The target is a bacterial glutaredoxin domain-containing protein: MAETAILYRMVLPDHTCPFGVRAKAMLESAGFDVDDRILRTRDEVEALEQQLGVETTPQIFIDGERIGGSDALERYLASVG

The starting antibody Fv, with each chain numbered sequentially, is: VH: QVQLVQSGAEVKKPGASVKVSCKGSGYLFTAYFIHWVRQAPGQRLEWIGEILPKKGETKYNQKFKGRVTLTVDISASTAYMELSSLRSEDTAVYYCARDGVSFAFDIWGQGTLVTVSS VL: DVVMTQSPLSLPVTPGEPASISCRSSQSLRYRHYGDGLNWYLQKPGQSPQLLIYGGSNRASGVPDRFSGSGSGTDFTLKISRVEAEDVGVYYCMQYAQDPYTFGQGTKVEIK

This is the structural model for those sequences.
């Protein structure tokens, strides 16, 4: 049974966050089932960032625990490997 | 420890091809992009392209499109760069580097000198 | 392609003194929700490049805190608060905001 990761990432009408695309690929390569939560407007992105107290996307949760953004995910996966 | 180990130096004639290998160890190979970068003598670093090992998806600097092919053997944790139709100006040290999600090339191979001379 | 311009190209320094390297891009590297697409690398003599700073200002693992990156948009600075002999080599900025990724010319730092 694959572990589930929640991924919040920005996909605007004319721009897709490249960090979000790569976070999804990294999680899939590590064997996670990715719950891909796409933020489609700047208001949605800002609301999520305000809720979490962050200034960037993507944001990742694994087993309900906040992992953080792209660099935190990379460190997390290095630590469990 | 995390490392990338490249194949040895090559001497080629104009018009030939070269294939450089880059073996990764100590990390989940399929989770990281492999980038290729070269440095001609006395010149700046120049990005060639990238490959995501799990999907084989590539992106190339258009300067090299048509002459460069990036591939991966996942079972060997090895990436390859093949450059065809070699010219003297392709003489350079070729590096591989890994990158996860931060676009930070944090681990580099030792470099492979490719010399193209008639 | 985004052109990356470094200054100075040669920087002789006295050990213990500060050093500052400028990197300017021909286009903004800023994305509001994920920062600046700018890294700094050091290539010591005879070695592969090594990552110093990513995303404009984040120190890579193991990099001493005498190194700092600042700036945003088109103008970026790498500072070494107190140069040590081991800091000699060529410093490169690299942008990854636009394809293809491009590097600056390099700044050669050497002890005078």
């Amino acid at each position: 049974m694959a572990e589930t990761a929640i991924l919040y990432r920005m996909v605007l009408p004319d721009h897709t966050c490249p960090f979000g695309v790569r976070a999804k690929a990294m999680l899939e390569s590590a064997g996670f089932d990715v719950d891909d939560r796409i933020l489609r407007t700047r208001d949605e992105v800002e609301a999520l960032e305000q809720q979490l107290g962050v200034e960037t996307t993507p944001q990742i949760f694994i087993d309900g625990e906040r992992i953080g953004g792209s660099d935190a995910l990379e460190r997390y996966l290095a630590s469990v490997g | 420890q995390v490392q990338l180990v490249q194949s040895g130096a090559e001497v080629k004639k104009p018009g030939a091809s070269v294939k450089v290998s880059c073996k990764g160890s100590g990390y989940l190979f399929t989770a990281y992009f492999i980038h290729w970068v070269r440095q001609a003598p006395g010149q700046r670093l120049e990005w060639i392209g990238e490959i995501l090992p799990k999907k084989g998806e590539t992106k190339y600097n258009q300067k090299f499109k048509g002459r460069v092919t990036l591939t991966v053997d996942i079972s060997a944790s090895t990436a390859y760069m093949e450059l065809s139709s070699l010219r003297s100006e392709d003489t350079a040290v070729y590096y591989c580097a890994r990158d996860g999600v931060s676009f930070a090339f944090d681990i580099w191979g030792q470099g492979t000198l490719v010399t193209v001379s008639s | 392609d985004v052109v990356m311009t470094q200054s100075p190209l040669s920087l002789p320094v006295t050990p213990g003194e500060p050093a500052s390297i400028s990197c300017r891009s021909s286009q903004s590297l800023r994305y509001r929700h994920y920062g600046d697409g700018l890294n700094w690398y050091l290539q010591k003599p005879g070695q592969s490049p090594q990552l110093l700073i990513y995303g404009g200002s984040n120190r890579a693992s193991g990099v001493p805190d005498r190194f700092s990156g600042s700036g945003s948009g088109t103008d970026f600075t790498l500072k070494i608060s107190r140069v040590e002999a081991e800091d000699v080599g060529v410093y490169y900025c690299m942008q990854y905001a636009q394809d293809p990724y491009t590097f600056g010319q390099g700044t050669k730092v050497e002890i005078k």

All structures and effects on binding described here are computed, not measured.

What happens with light-chain R32E and G35P, where R32 forms a salt bridge with target E46 and G35 makes no steady contact? Predicted binding is improved, and this variant becomes the parent. E32 pairs with target R42 instead. P35 makes no steady contact but may stiffen CDR-L1, so either replacement could be responsible.

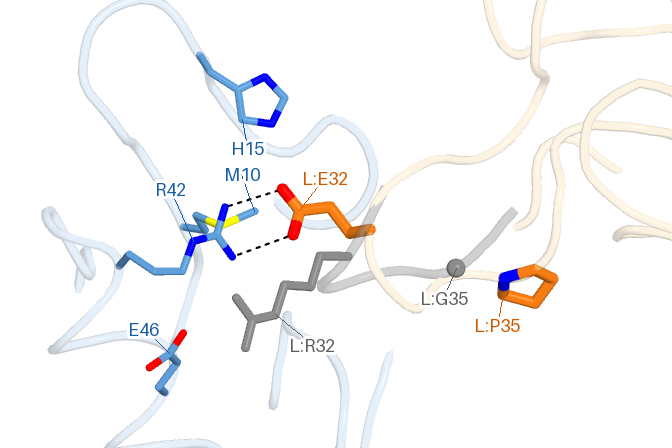
Light-chain R32E and G35P near target R42 and E46, with old side chains gray, new ones orange and target residues blue. Each close-up shows one of several predicted models, with close polar atoms joined by dashes; a bond that most other predictions lack is treated as absent in the text.

How do heavy-chain L28Y, Y32K and H35E fare, when L28 touches target A30, Y32 contacts M26 and E74, and H35 grazes R22? They are predicted to destabilize the complex greatly, so the parent stays. No reliable pose emerges, though losing the ring against target M26 may contribute.

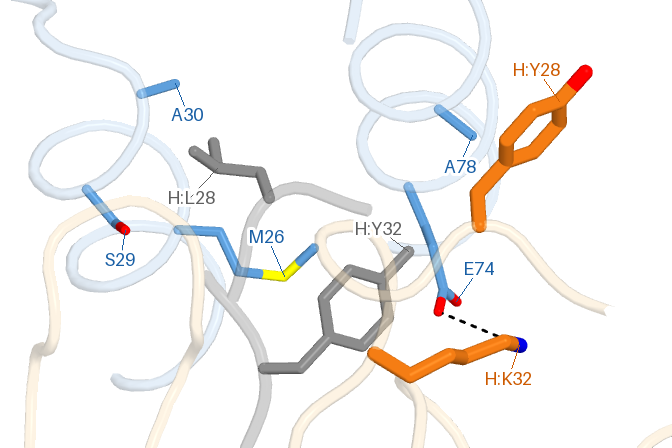
Heavy-chain Y32K and L28Y near target M26, A30 and E74.

Heavy-chain D99 forms a salt bridge with target R22, and light-chain Y54 brushes target D71. What follows from D99Y and Y54F? Predicted binding is sharply reduced, and neither is kept. With no dependable structure, crowding by tyrosine near R22 is only a guess.

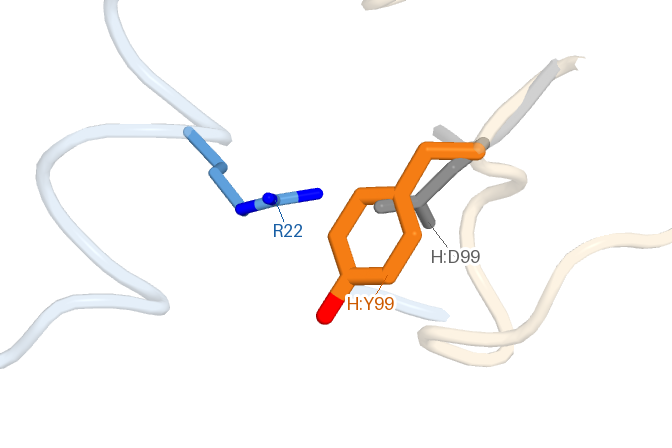
Heavy-chain D99Y, laid onto the parent's pose, beside target R22.

What if light-chain Y54F instead accompanies heavy-chain A31S and Y32H, at two positions resting on target M26? This combination is predicted to weaken binding greatly and is dropped. Its pose is uncertain. More polar side chains may suit methionine poorly, but Y54F could also be at fault.

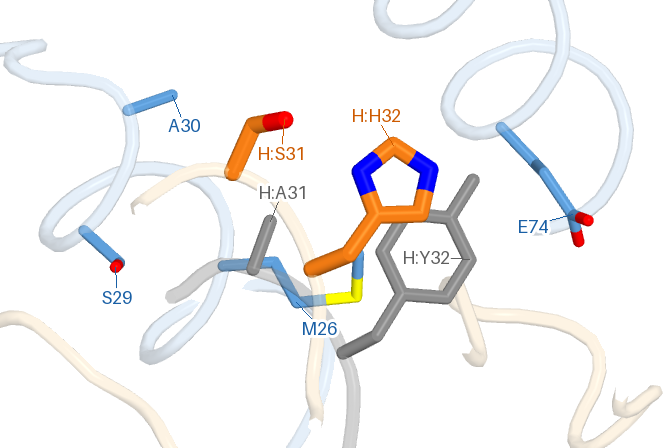
Heavy-chain Y32H and A31S near target M26 and E74.

What do heavy-chain D99S and F103G do, removing the salt bridge to target R22 and a ring lying against target P18, F19 and R22? Predicted binding is about unchanged, and the parent is retained. S99 has no steady contact, and G103 only grazes the target. New contacts, including a heavy-chain G100 backbone hydrogen bond to target E74, may compensate.

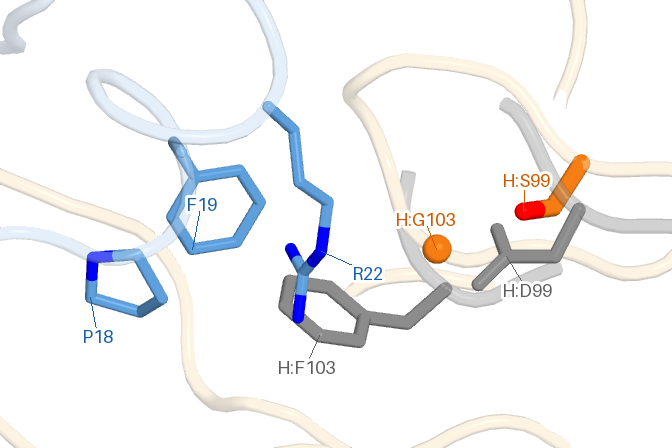
Heavy-chain F103G and D99S near target P18, F19 and R22.

Heavy-chain L28 and A31 touch target A30 and M26 respectively, while heavy-chain S102 hydrogen-bonds to target D71. What comes of L28R, A31V and S102T? They are predicted to strengthen binding and are carried forward. R28 hydrogen-bonds to the target's A30 backbone and reaches G81, V31 spans M26 and A30, and T102 lies against S70 and D71 while hydrogen-bonding to E74. The added methyl groups plausibly fill gaps, though no replacement is isolated.

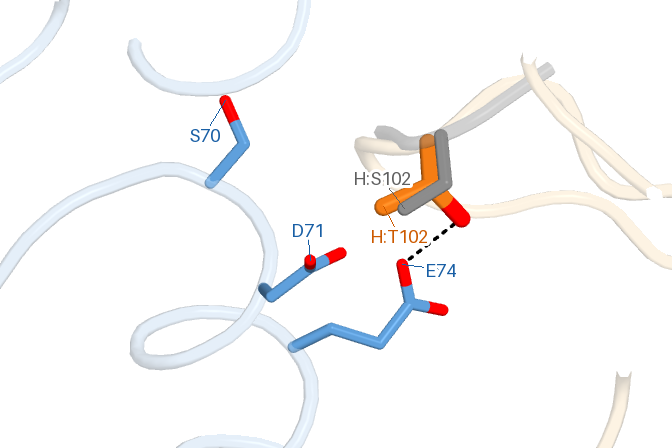
Heavy-chain S102T beside target S70, D71 and E74.

In CDR-H3, heavy-chain G100 and V101 make backbone hydrogen bonds to target R22 and E74, and the valine nestles among target A23, M26, S70 and L73. How do G100Y and V101H compare? Predicted binding is greatly reduced, leaving the parent in place. The variant has no convincing pose, perhaps because this loop sits too close to the target to accommodate rings.

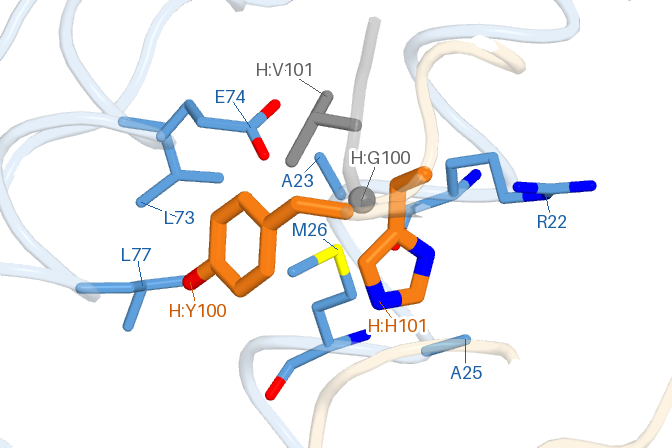
Heavy-chain V101H and G100Y, laid onto the parent's pose, near target R22, M26 and L73.

What about heavy-chain V31A, trimming a contact with target M26 and A30, plus light-chain Y31F, whose tyrosine touches target M10 and H15 and hydrogen-bonds to R42? Predicted binding is essentially unchanged, and neither is adopted. The alanine keeps only A30, while the phenylalanine shifts to target P18 and F19. Losses and gains may cancel.

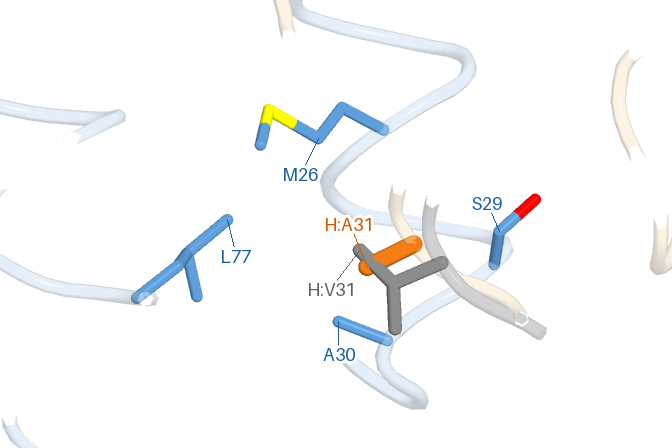
Heavy-chain V31A near target M26 and A30.

What does heavy-chain G100W do alone, at the glycine whose backbone bonds to target R22? It is predicted to destabilize the complex severely and is discarded. No trustworthy pose results, but this single replacement suggests that the position lacks room for bulk or needs glycine's backbone freedom.

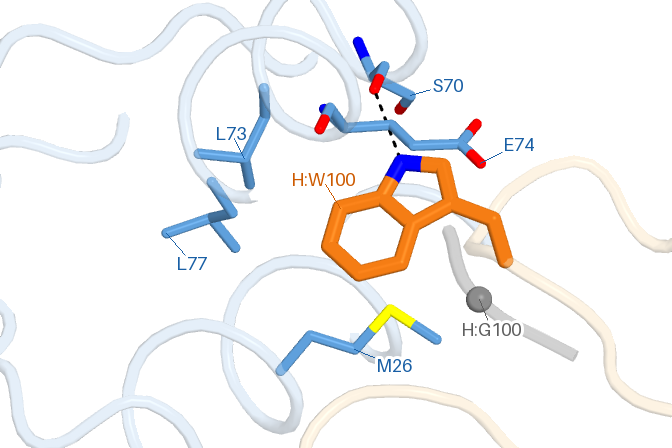
Heavy-chain G100W near target M26, E74 and L77.

How does heavy-chain D99S fare with F103L, again replacing the salt bridge to target R22 and the ring on P18, F19 and R22? The pair is predicted to stabilize the complex and joins the parent. S99 hydrogen-bonds to R22, and L103 lies against it. Leucine may preserve packing that glycine could not, although the parent has also changed since that variant.

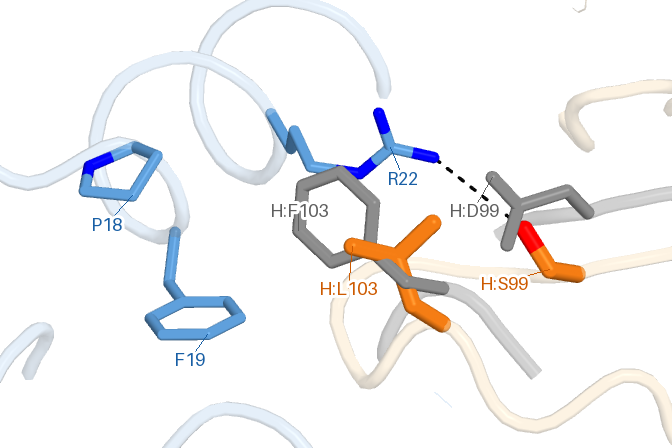
Heavy-chain F103L and D99S near target P18, F19 and R22.

Heavy-chain Y32 now touches target M26 and hydrogen-bonds to the E74 and A78 backbones, with heavy-chain L103 against target R22. What is the effect of Y32R and L103I? Predicted binding is reduced, so both are set aside. R32 gains a salt bridge with E74 but leaves M26, I103 still touches R22, and heavy-chain T102 loses its packing against target S70 and D71. The charge pair apparently cannot repay the lost packing.

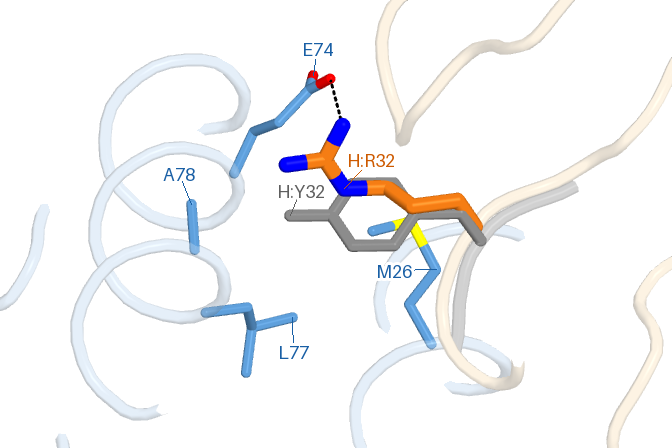
Heavy-chain Y32R near target M26, E74 and A78.

And heavy-chain Y32F alone, which removes the hydroxyl available for those hydrogen bonds? It is predicted to strengthen binding and is kept. F32 settles against target M26, L77 and A78, and heavy-chain V31 also reaches L77. This helical patch seems to reward nonpolar contact over hydrogen bonding.

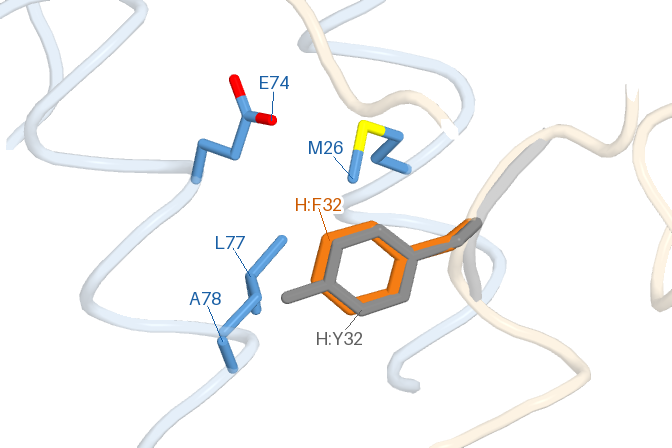
Heavy-chain Y32F near target M26, L77 and A78.

Heavy-chain G100 now bonds through its backbone to target R22 and E74, and light-chain Y31 touches target M10 and H15. What do G100V and Y31I bring? They are predicted to weaken binding, and the parent stands. V100 touches E74 but loses both hydrogen bonds, while I31 moves to target F19. This fits a need for glycine, though the isoleucine may share the blame.

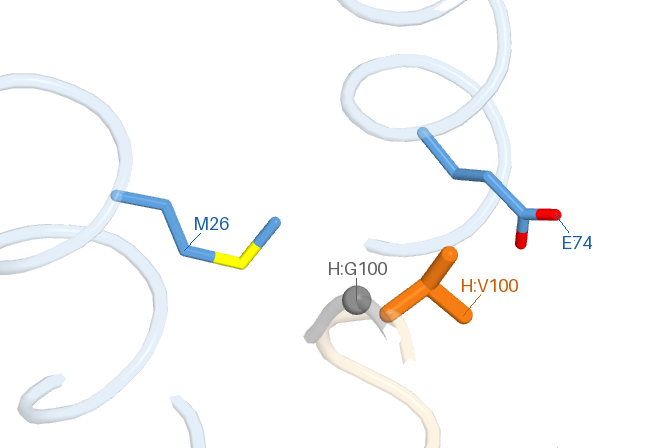
Heavy-chain G100V near target M26 and E74.

Light-chain Y34 contacts target M10, H15, C17, P18 and F19, with hydrogen bonds to H15 and C17, and light-chain Y96 touches F19. Where do Y34G and Y96F lead? Predicted binding is improved, making this the parent. G34 only brushes target T56, F96 stays on F19, and light-chain Y31 gains C17. The contacts do not readily explain the gain, though glycine might let CDR-L1 settle differently.

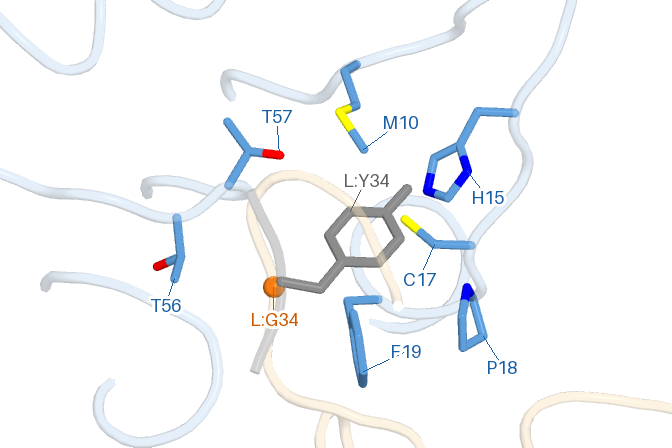
Light-chain Y34G near target H15, C17, F19 and T56.

What results from heavy-chain F32Y and V101Q, when F32 faces target M26, L77 and A78, and V101 sits among target F19, A23, M26, S70 and L73? The pair is predicted to destabilize the complex greatly and is rejected. Both residues gain hydrogen bonds to the target backbone, but Y32 leaves L77 and A78, and heavy-chain S99 and G100 lose their bonds to target R22. Tyrosine was already less favorable here, and the longer, polar glutamine probably disturbs the loop as well.

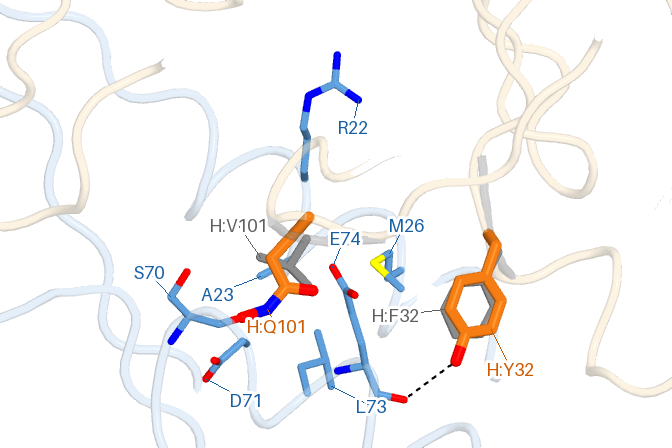
Heavy-chain V101Q and F32Y near target R22, M26, S70 and E74.

The best design overall carries heavy-chain L28R, A31V, Y32F, D99S, S102T and F103L, with light-chain R32E, Y34G, G35P and Y96F. Its predicted binding is greatly improved over the start, and its sequence is: VH: QVQLVQSGAEVKKPGASVKVSCKGSGYRFTVFFIHWVRQAPGQRLEWIGEILPKKGETKYNQKFKGRVTLTVDISASTAYMELSSLRSEDTAVYYCARSGVTLAFDIWGQGTLVTVSS VL: DVVMTQSPLSLPVTPGEPASISCRSSQSLRYEHGPDGLNWYLQKPGQSPQLLIYGGSNRASGVPDRFSGSGSGTDFTLKISRVEAEDVGVYYCMQFAQDPYTFGQGTKVEIK

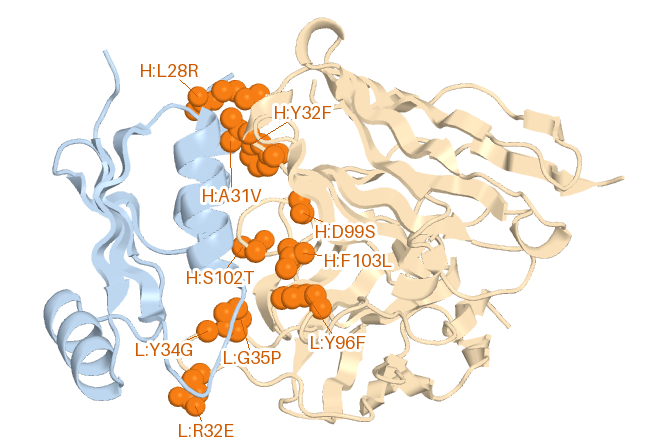
The final complex, with the target pale blue, the binder pale orange and replaced side chains as orange spheres.

The predictions favor nonpolar side chains at heavy-chain 31 and 32 against target M26 and L77, with the clearest evidence for phenylalanine at 32. In CDR-H3 they favor heavy-chain G100 and compact V101 and T102, which hydrogen-bond to target R22 or E74. Heavy-chain S99, L103 and E50 surround R22 with a hydrogen bond, packing and a salt bridge. The favored light chain places rings at 31 and 96 on target F19 and an acid at 32 beside target R42, though these were never varied alone. The predictions argue against bulk at heavy-chain 100 and, less directly, against large or polar residues at heavy-chain 101 and positive charge at heavy-chain 32.